Q: The target is a DUF1093 domain-containing protein from Pediococcus acidilactici: MGKKGLLLALISVLLLTFWKYYDDNYRYDTAYAVVKENPKAKRHIWRDEKNHQEVSYTFKYKFHFVLNNGEERDINYYLVKDKPVPLKMGKIVKAGINKEYVISKLQGVAGGHLPDNVKQKLE

The starting nanobody, numbered sequentially, is: QVQLVESGGGLVQAGGSLRLSCAASGFIFGIFSMGWYRQAPGKEREFVAAISGTDGKKYYADSVKGRFTISRDNAKNTVYLQMNSLKPEDTAVYYCAVSRQRDIRPPIAPSYWGQGTQVTVSS

Modelled complex:
Amino acid sequence: MGKKGLLLALISVLLLTFWKYYDDNYRYDTAYAVVKENPKAKRHIWRDEKNHQEVSYTFKYKFHFVLNNGEERDINYYLVKDKPVPLKMGKIVKAGINKEYVISKLQGVAGGHLPDNVKQKLE
Amino acid sequence: QVQLVESGGGLVQAGGSLRLSCAASGFIFGIFSMGWYRQAPGKEREFVAAISGTDGKKYYADSVKGRFTISRDNAKNTVYLQMNSLKPEDTAVYYCAVSRQRDIRPPIAPSYWGQGTQVTVSS
């Protein structure tokens, strides 16, 4: 009785610990932001393993994301592109985010397909 | 919280070798791009090498190509920089760095930095 109860308690702690780790690092929620910055491109040059030169450009953003449930978060994001063209001011973007960072690809939002509560907060 | 701890620096004669290690914690190892940067006195921090979290591709600065090799060991949550044929010009503080964006490919502006480890190459 006591040994099986102690074992189940230890297993439960391990499962909760794993779930928290997964929730903190893998789970994300869909969120939306308006592009309100026009940062300068920073140019990067490097070589791959085969010694081919690659050039890319980075743009630093601080997005004010609104989640589907109306929660709001400020998250820093580095956009990486092959050309020195930042996101267009006023464009709406969506991404999967967690508590601290963007998990999924940043995507443009076409048309007016925003949840009403999200649209209201983005304005 | 993300922690990056570098080790393996030291004093070595020109032509020698060193292996730097970066122990990582506070994030899922192996899905984020990680890399090494260095800063010599009076100079800006510069990119040295990176390994992509998504496809494991490796990238190098021109100045270290053919001499340095980045690798990682997911079981130990550790990234390595094998530095061969060291030159006095390689003298710098070497920083481990991680990009906290899953979708981002090296050579990405890092989100977090280690404290650094000194590498000194005597002539």

All structures and effects on binding here are computed predictions, not laboratory measurements.

What does the first variant, with I31R in the binder's CDR1 and I108V in CDR3, do?

A: Predicted binding is stronger. Binder I31 only grazes target Y26, whereas the longer, polar arginine hydrogen-bonds to the backbone of target N25, in a helix. The smaller valine trades contact with target V80 for the strand residues H44, W46 and T58. Either replacement could be responsible, and both carry forward in the incumbent, the best design so far.

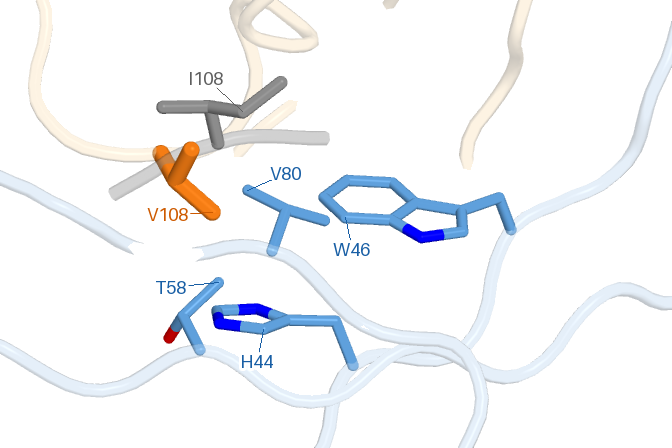
I108V beside target H44, W46, T58 and V80, with the old side chain gray, the new one orange and target residues blue. Here and below, any dashes link polar atoms that lie close in one sampled model; the text goes by what most predictions agree on, which may be fewer bonds.

Q: What about F27S in CDR1 with S111L in CDR3?

A: Predicted affinity decreases sharply. In the incumbent, F27 brushes target Y21 and N25, and S111 rests against target Y101. The variant cannot be placed reliably, so its contacts are unknown. Losing an aromatic ring might unsettle CDR1, or leucine might crowd a spot suited to serine.

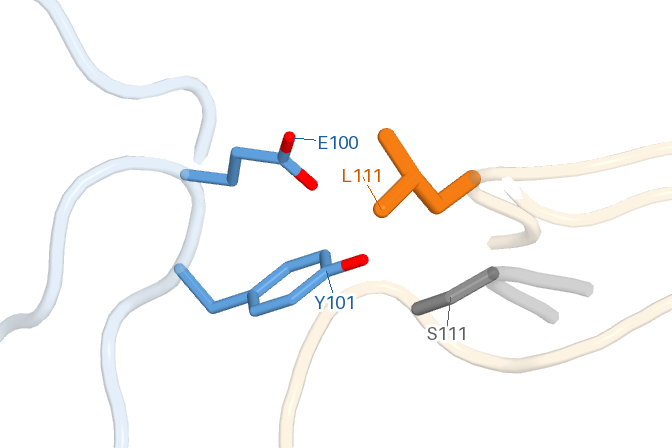
S111L with target E100 and Y101.

Q: How does R31I fare alongside K58T in CDR2?

A: Predicted binding is weaker, and the binding position is uncertain. Isoleucine cannot form the side-chain hydrogen bond that R31 makes to target N25. Binder K58 lies against target E49 and bonds to it backbone to backbone; threonine could keep such a bond, but gives up length and positive charge beside an acidic residue. Either change may matter.

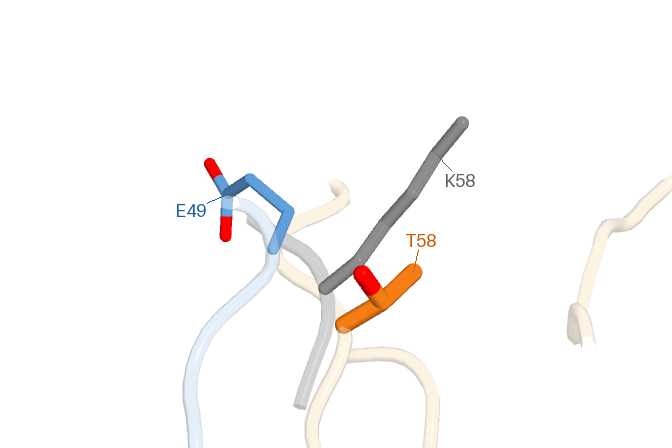
K58T with target E49.

Q: What happens with R100Q and P107D, both in CDR3?

A: Predicted affinity decreases. Binder R100 hydrogen-bonds to the backbone of target D24 and leans on target Y101; glutamine keeps only the latter contact. Aspartate loses the proline's faint touch on target W46. The nanobody also shifts: its Y59 gains contacts with target R47, D48 and E54, while its I28 loses a backbone hydrogen bond to target N25, and F47 and R102 part from target W46 and I103, respectively.

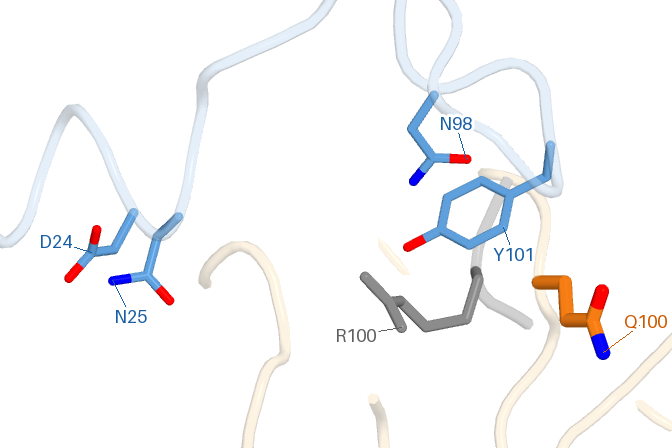
R100Q with target D24, N25, N98 and Y101.

Q: And R100E with P107A at the same positions?

A: This pair weakens predicted binding. Alanine and binder R105 settle against target W46, and glutamate still meets target Y101, but the hydrogen bonds from position 100 to target D24 and from I28 to target N25 disappear. Since neutral glutamine also loses the D24 bond, arginine's reach and hydrogen-bond donors may matter beyond charge alone.

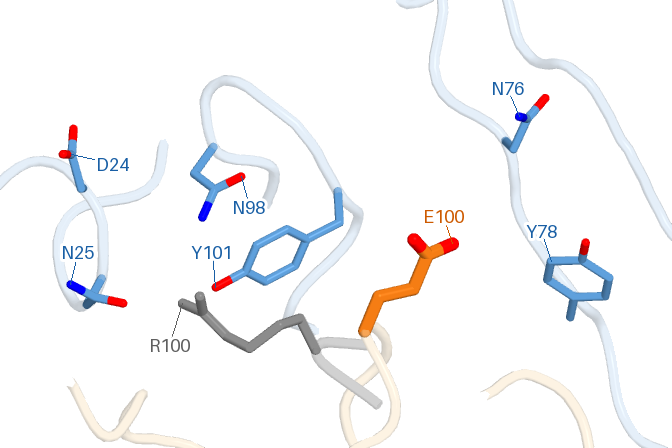
R100E with target D24, N25, N76, Y78, N98 and Y101.

Q: What comes of R100T and R102P in CDR3?

A: Predicted binding is weaker, with no dependable placement on the target. Threonine is probably too short to reach target D24. Proline replaces an arginine lying against target I103, restricts the backbone and removes its hydrogen-bond donor. Every replacement of R100 so far accompanies a decline, though always with a second change.

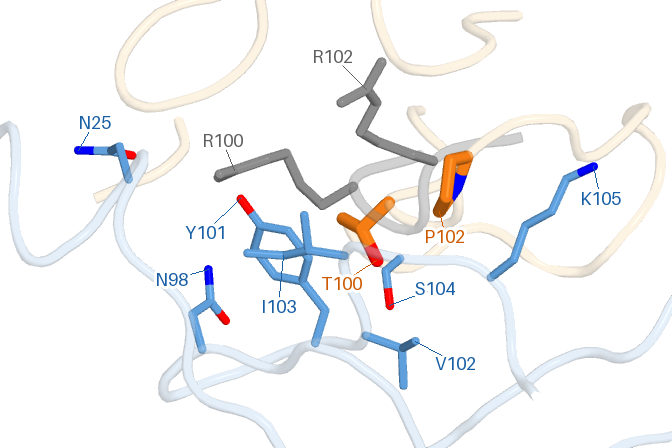
R100T and R102P with target N25, N98, Y101, V102, I103, S104 and K105.

Q: How about D103Y and Y112M, also in CDR3?

A: Predicted affinity is essentially unchanged. Binder D103 has no lasting partner, while tyrosine there reaches target S104 and K105. Methionine, however, gives up the contact of Y112 with target Y101. Elsewhere, binder K58 gains a salt bridge to target E49, but I28 leaves target N25 and Y26. Gains and losses may cancel, and the incumbent stays.

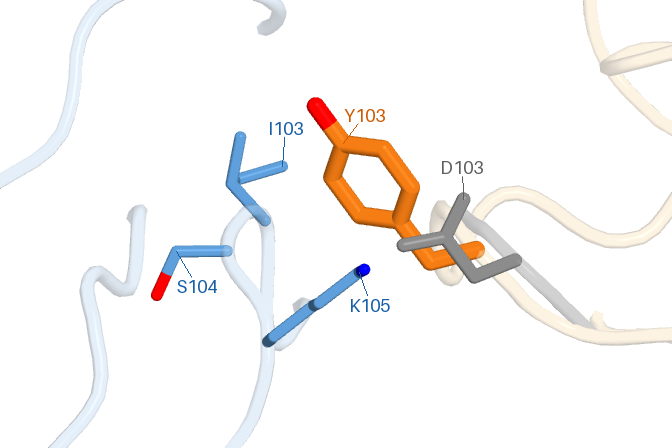
D103Y with target I103, S104 and K105.

Q: What do Y59R in CDR2 and R102Y in CDR3 do?

A: Predicted affinity increases. Arginine at 59 keeps the contact with target W46 and adds a salt bridge to target E54, although binder Y60 loses touch with target E49. Where binder R102 meets only target I103, tyrosine lies along I103, S104 and K105, and its backbone hydrogen-bonds to that of target V102. A flat ring plausibly fits this loop better than a flexible cation near a lysine. Both replacements join the incumbent.

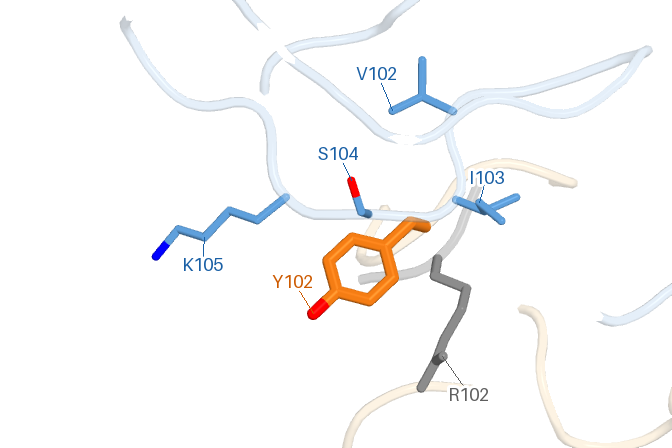
R102Y with target V102, I103, S104 and K105.

Q: Next, what about Y102H and R105N in CDR3?

A: Predicted binding stays about level, so neither is kept. Histidine retains contact with target S104 and K105, but loses I103 and the backbone bond to V102. Asparagine skims target V80, just as arginine does, and binder V108 leaves target H44. A smaller ring seems sufficient at 102, even without that backbone bond.

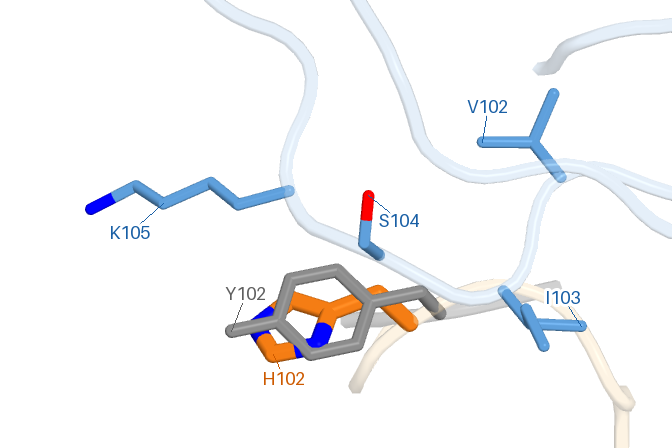
Y102H with target V102, I103, S104 and K105.

Q: What follows from I28T in CDR1 with Y102R?

A: Predicted binding weakens. Threonine swaps the isoleucine's close fit against target N25 and Y26 for a hydrogen bond to Y26, and binder R31 loses its bond to target N25. Arginine at 102 only brushes target V102 and I103, leaving S104 and K105 uncovered. A new hydrogen bond from binder Y112 to target Y101 apparently does not compensate.

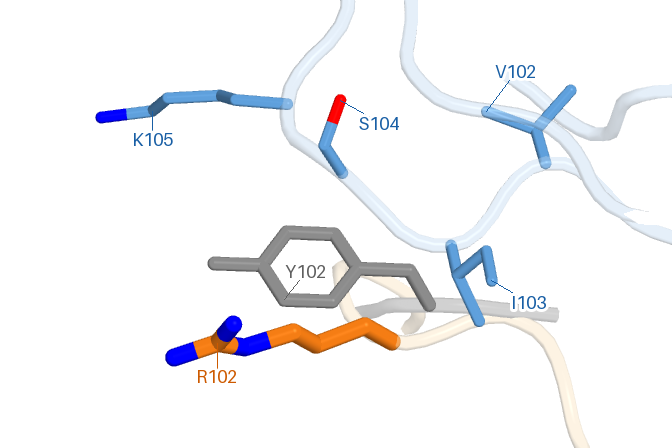
Y102R with target V102, I103, S104 and K105.

Q: And R59Y combined with Q101W in CDR3?

A: There is a large decrease in predicted affinity, and the model finds no trustworthy arrangement. Tyrosine cannot form the salt bridge that R59 makes with target E54. Binder Q101 nestles against target Y77 and Y78 and hydrogen-bonds to the Y78 backbone. Tryptophan may be too bulky for that spot, though its effect is not isolated.

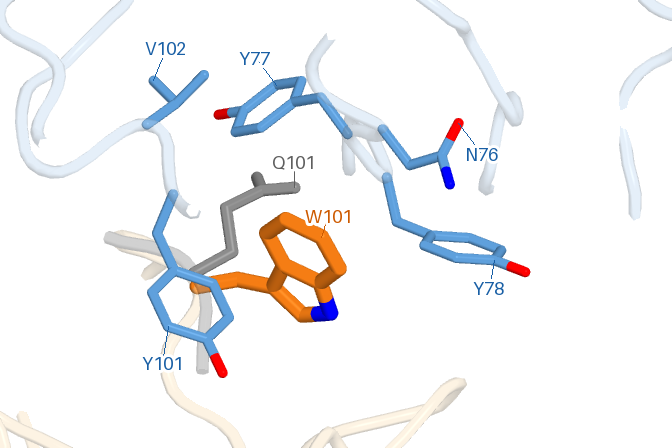
Q101W with target N76, Y77, Y78, Y101 and V102.

Q: What is the result of R105P and P106W in CDR3?

A: Predicted binding strengthens. The old R105 and P106 make only glancing contact with target V80 and W46, respectively. Now proline sits against V80, and tryptophan spreads over target H44, S56, T58 and V80. Binder K57 also gains target W46, while the salt bridge from R59 to target E54 goes, as do contacts from I104 to target Y78 and from V108 to target H44. Covering these strands with a broad ring, perhaps braced by proline, appears to outweigh the losses. Both carry forward.

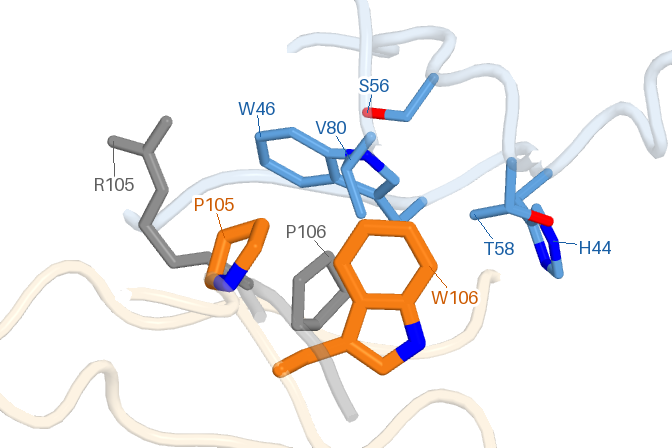
P106W and R105P with target H44, W46, S56, T58 and V80.

Q: How does I28T fare with D103G in CDR3?

A: Predicted affinity hardly moves, and the incumbent stands. Like isoleucine, threonine touches target Y26, and its backbone bonds to target N25. Neither aspartate nor glycine at 103 holds a contact. Binder R100 gains a salt bridge to target E100 and a hydrogen bond to target Y101, which also gains binder F32 but loses S111. Threonine can thus be tolerated at 28, pointing suspicion at Y102R in the earlier pairing.

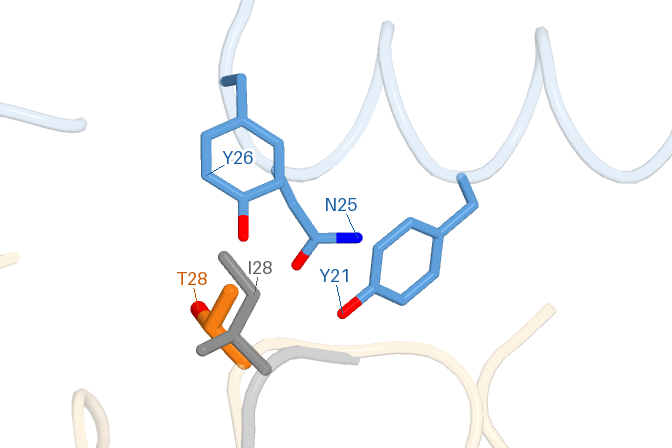
I28T with target Y21, N25 and Y26.

Q: What about R59Y with A109P in CDR3?

A: Predicted binding is much the same, and neither is adopted. Tyrosine meets target W46 as arginine does, and proline takes over the alanine's contact with target Y78. Binder W106 loses target T58, and V108 loses target Y78. With the E54 salt bridge already absent, arginine at 59 may offer little over tyrosine.

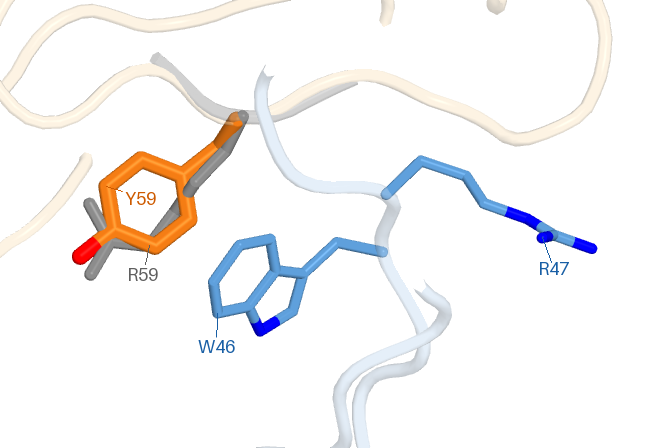
R59Y with target W46 and R47.

Q: And R59Y with R31I?

A: Predicted binding is far weaker. Position 59 still touches target W46, but isoleucine at 31 loses the hydrogen bond to target N25 and finds no stable substitute. Binder Y102 also slips off target K105. Because R59Y is tolerated beside A109P, R31I is the likelier cause, although these modest contact changes do not fully explain the size of the drop.

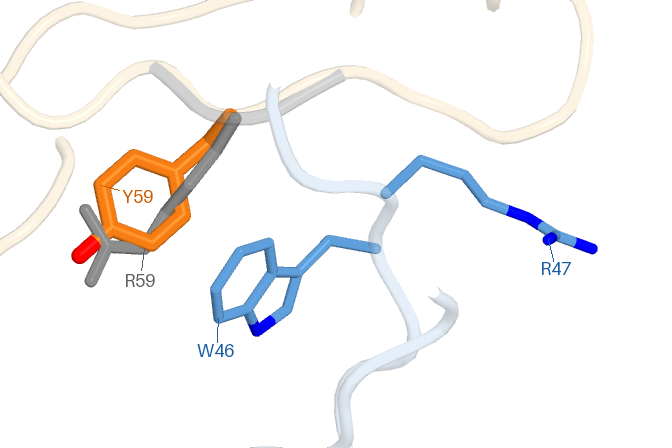
R59Y with target W46 and R47.

Q: What do Y102R and W106I do together?

A: Predicted affinity decreases. Arginine keeps only target I103, losing S104, K105 and the V102 backbone bond. Isoleucine touches target W46 instead of covering H44, S56, T58 and V80, and binder K57 leaves W46. Binder R59 regains its salt bridge to target E54 and D103 meets target K105, but these seem a poor exchange for the aromatic rings.

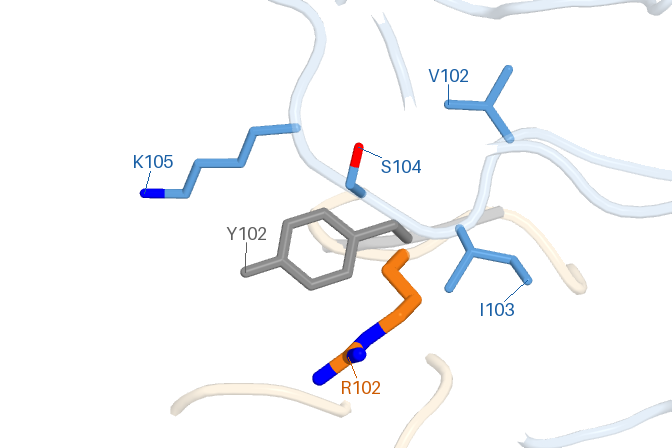
Y102R with target V102, I103, S104 and K105.

Q: Which design is best overall?

A: The incumbent, carrying I31R, Y59R, R102Y, R105P, P106W and I108V. Its predicted binding is far stronger than that of the starting nanobody, with moderate confidence in the modelled interface.

Its sequence is: QVQLVESGGGLVQAGGSLRLSCAASGFIFGRFSMGWYRQAPGKEREFVAAISGTDGKKRYADSVKGRFTISRDNAKNTVYLQMNSLKPEDTAVYYCAVSRQYDIPWPVAPSYWGQGTQVTVSS

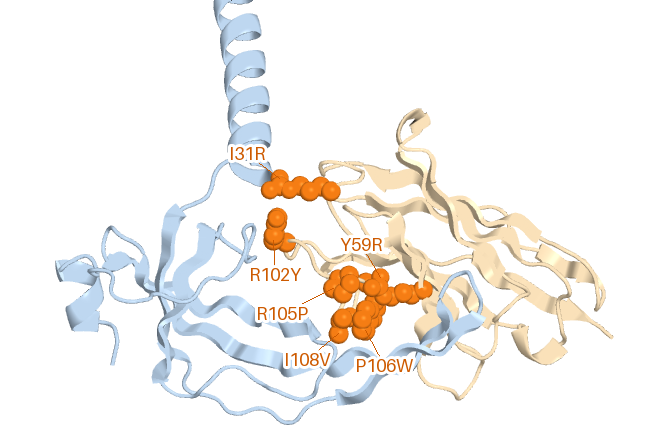
The whole final complex, with the target pale blue, the binder pale orange and side chains that differ from the start as orange spheres.

Q: What does this target want from a binder?

A: The predictions favor broad CDR3 contact, supported by polar anchors, though paired replacements leave individual contributions uncertain. They favor a ring at binder position 102, tyrosine or histidine, along the target loop around S104 and K105. On the strands they favor tryptophan at 106, over target H44, S56, T58 and V80, with compact nonpolar neighbors at 105, 108 and 109.

At the target helix, they favor long hydrogen-bond donors: arginines at binder 31 and 100, reaching the backbones of target N25 and D24. Binder Q101 supplies an amide for the backbone of target Y78. The final model also pairs binder K58 with target E49, and the framework residues Y60 and D62 with target R47, although the framework is never varied.

Binder positions 28, 59 and 103 appear more forgiving. The predictions argue against replacing R31 or R100, putting arginine or proline at 102, or shrinking W106, and more tentatively against extra bulk at 101 or 111 and the loss of F27 or K58.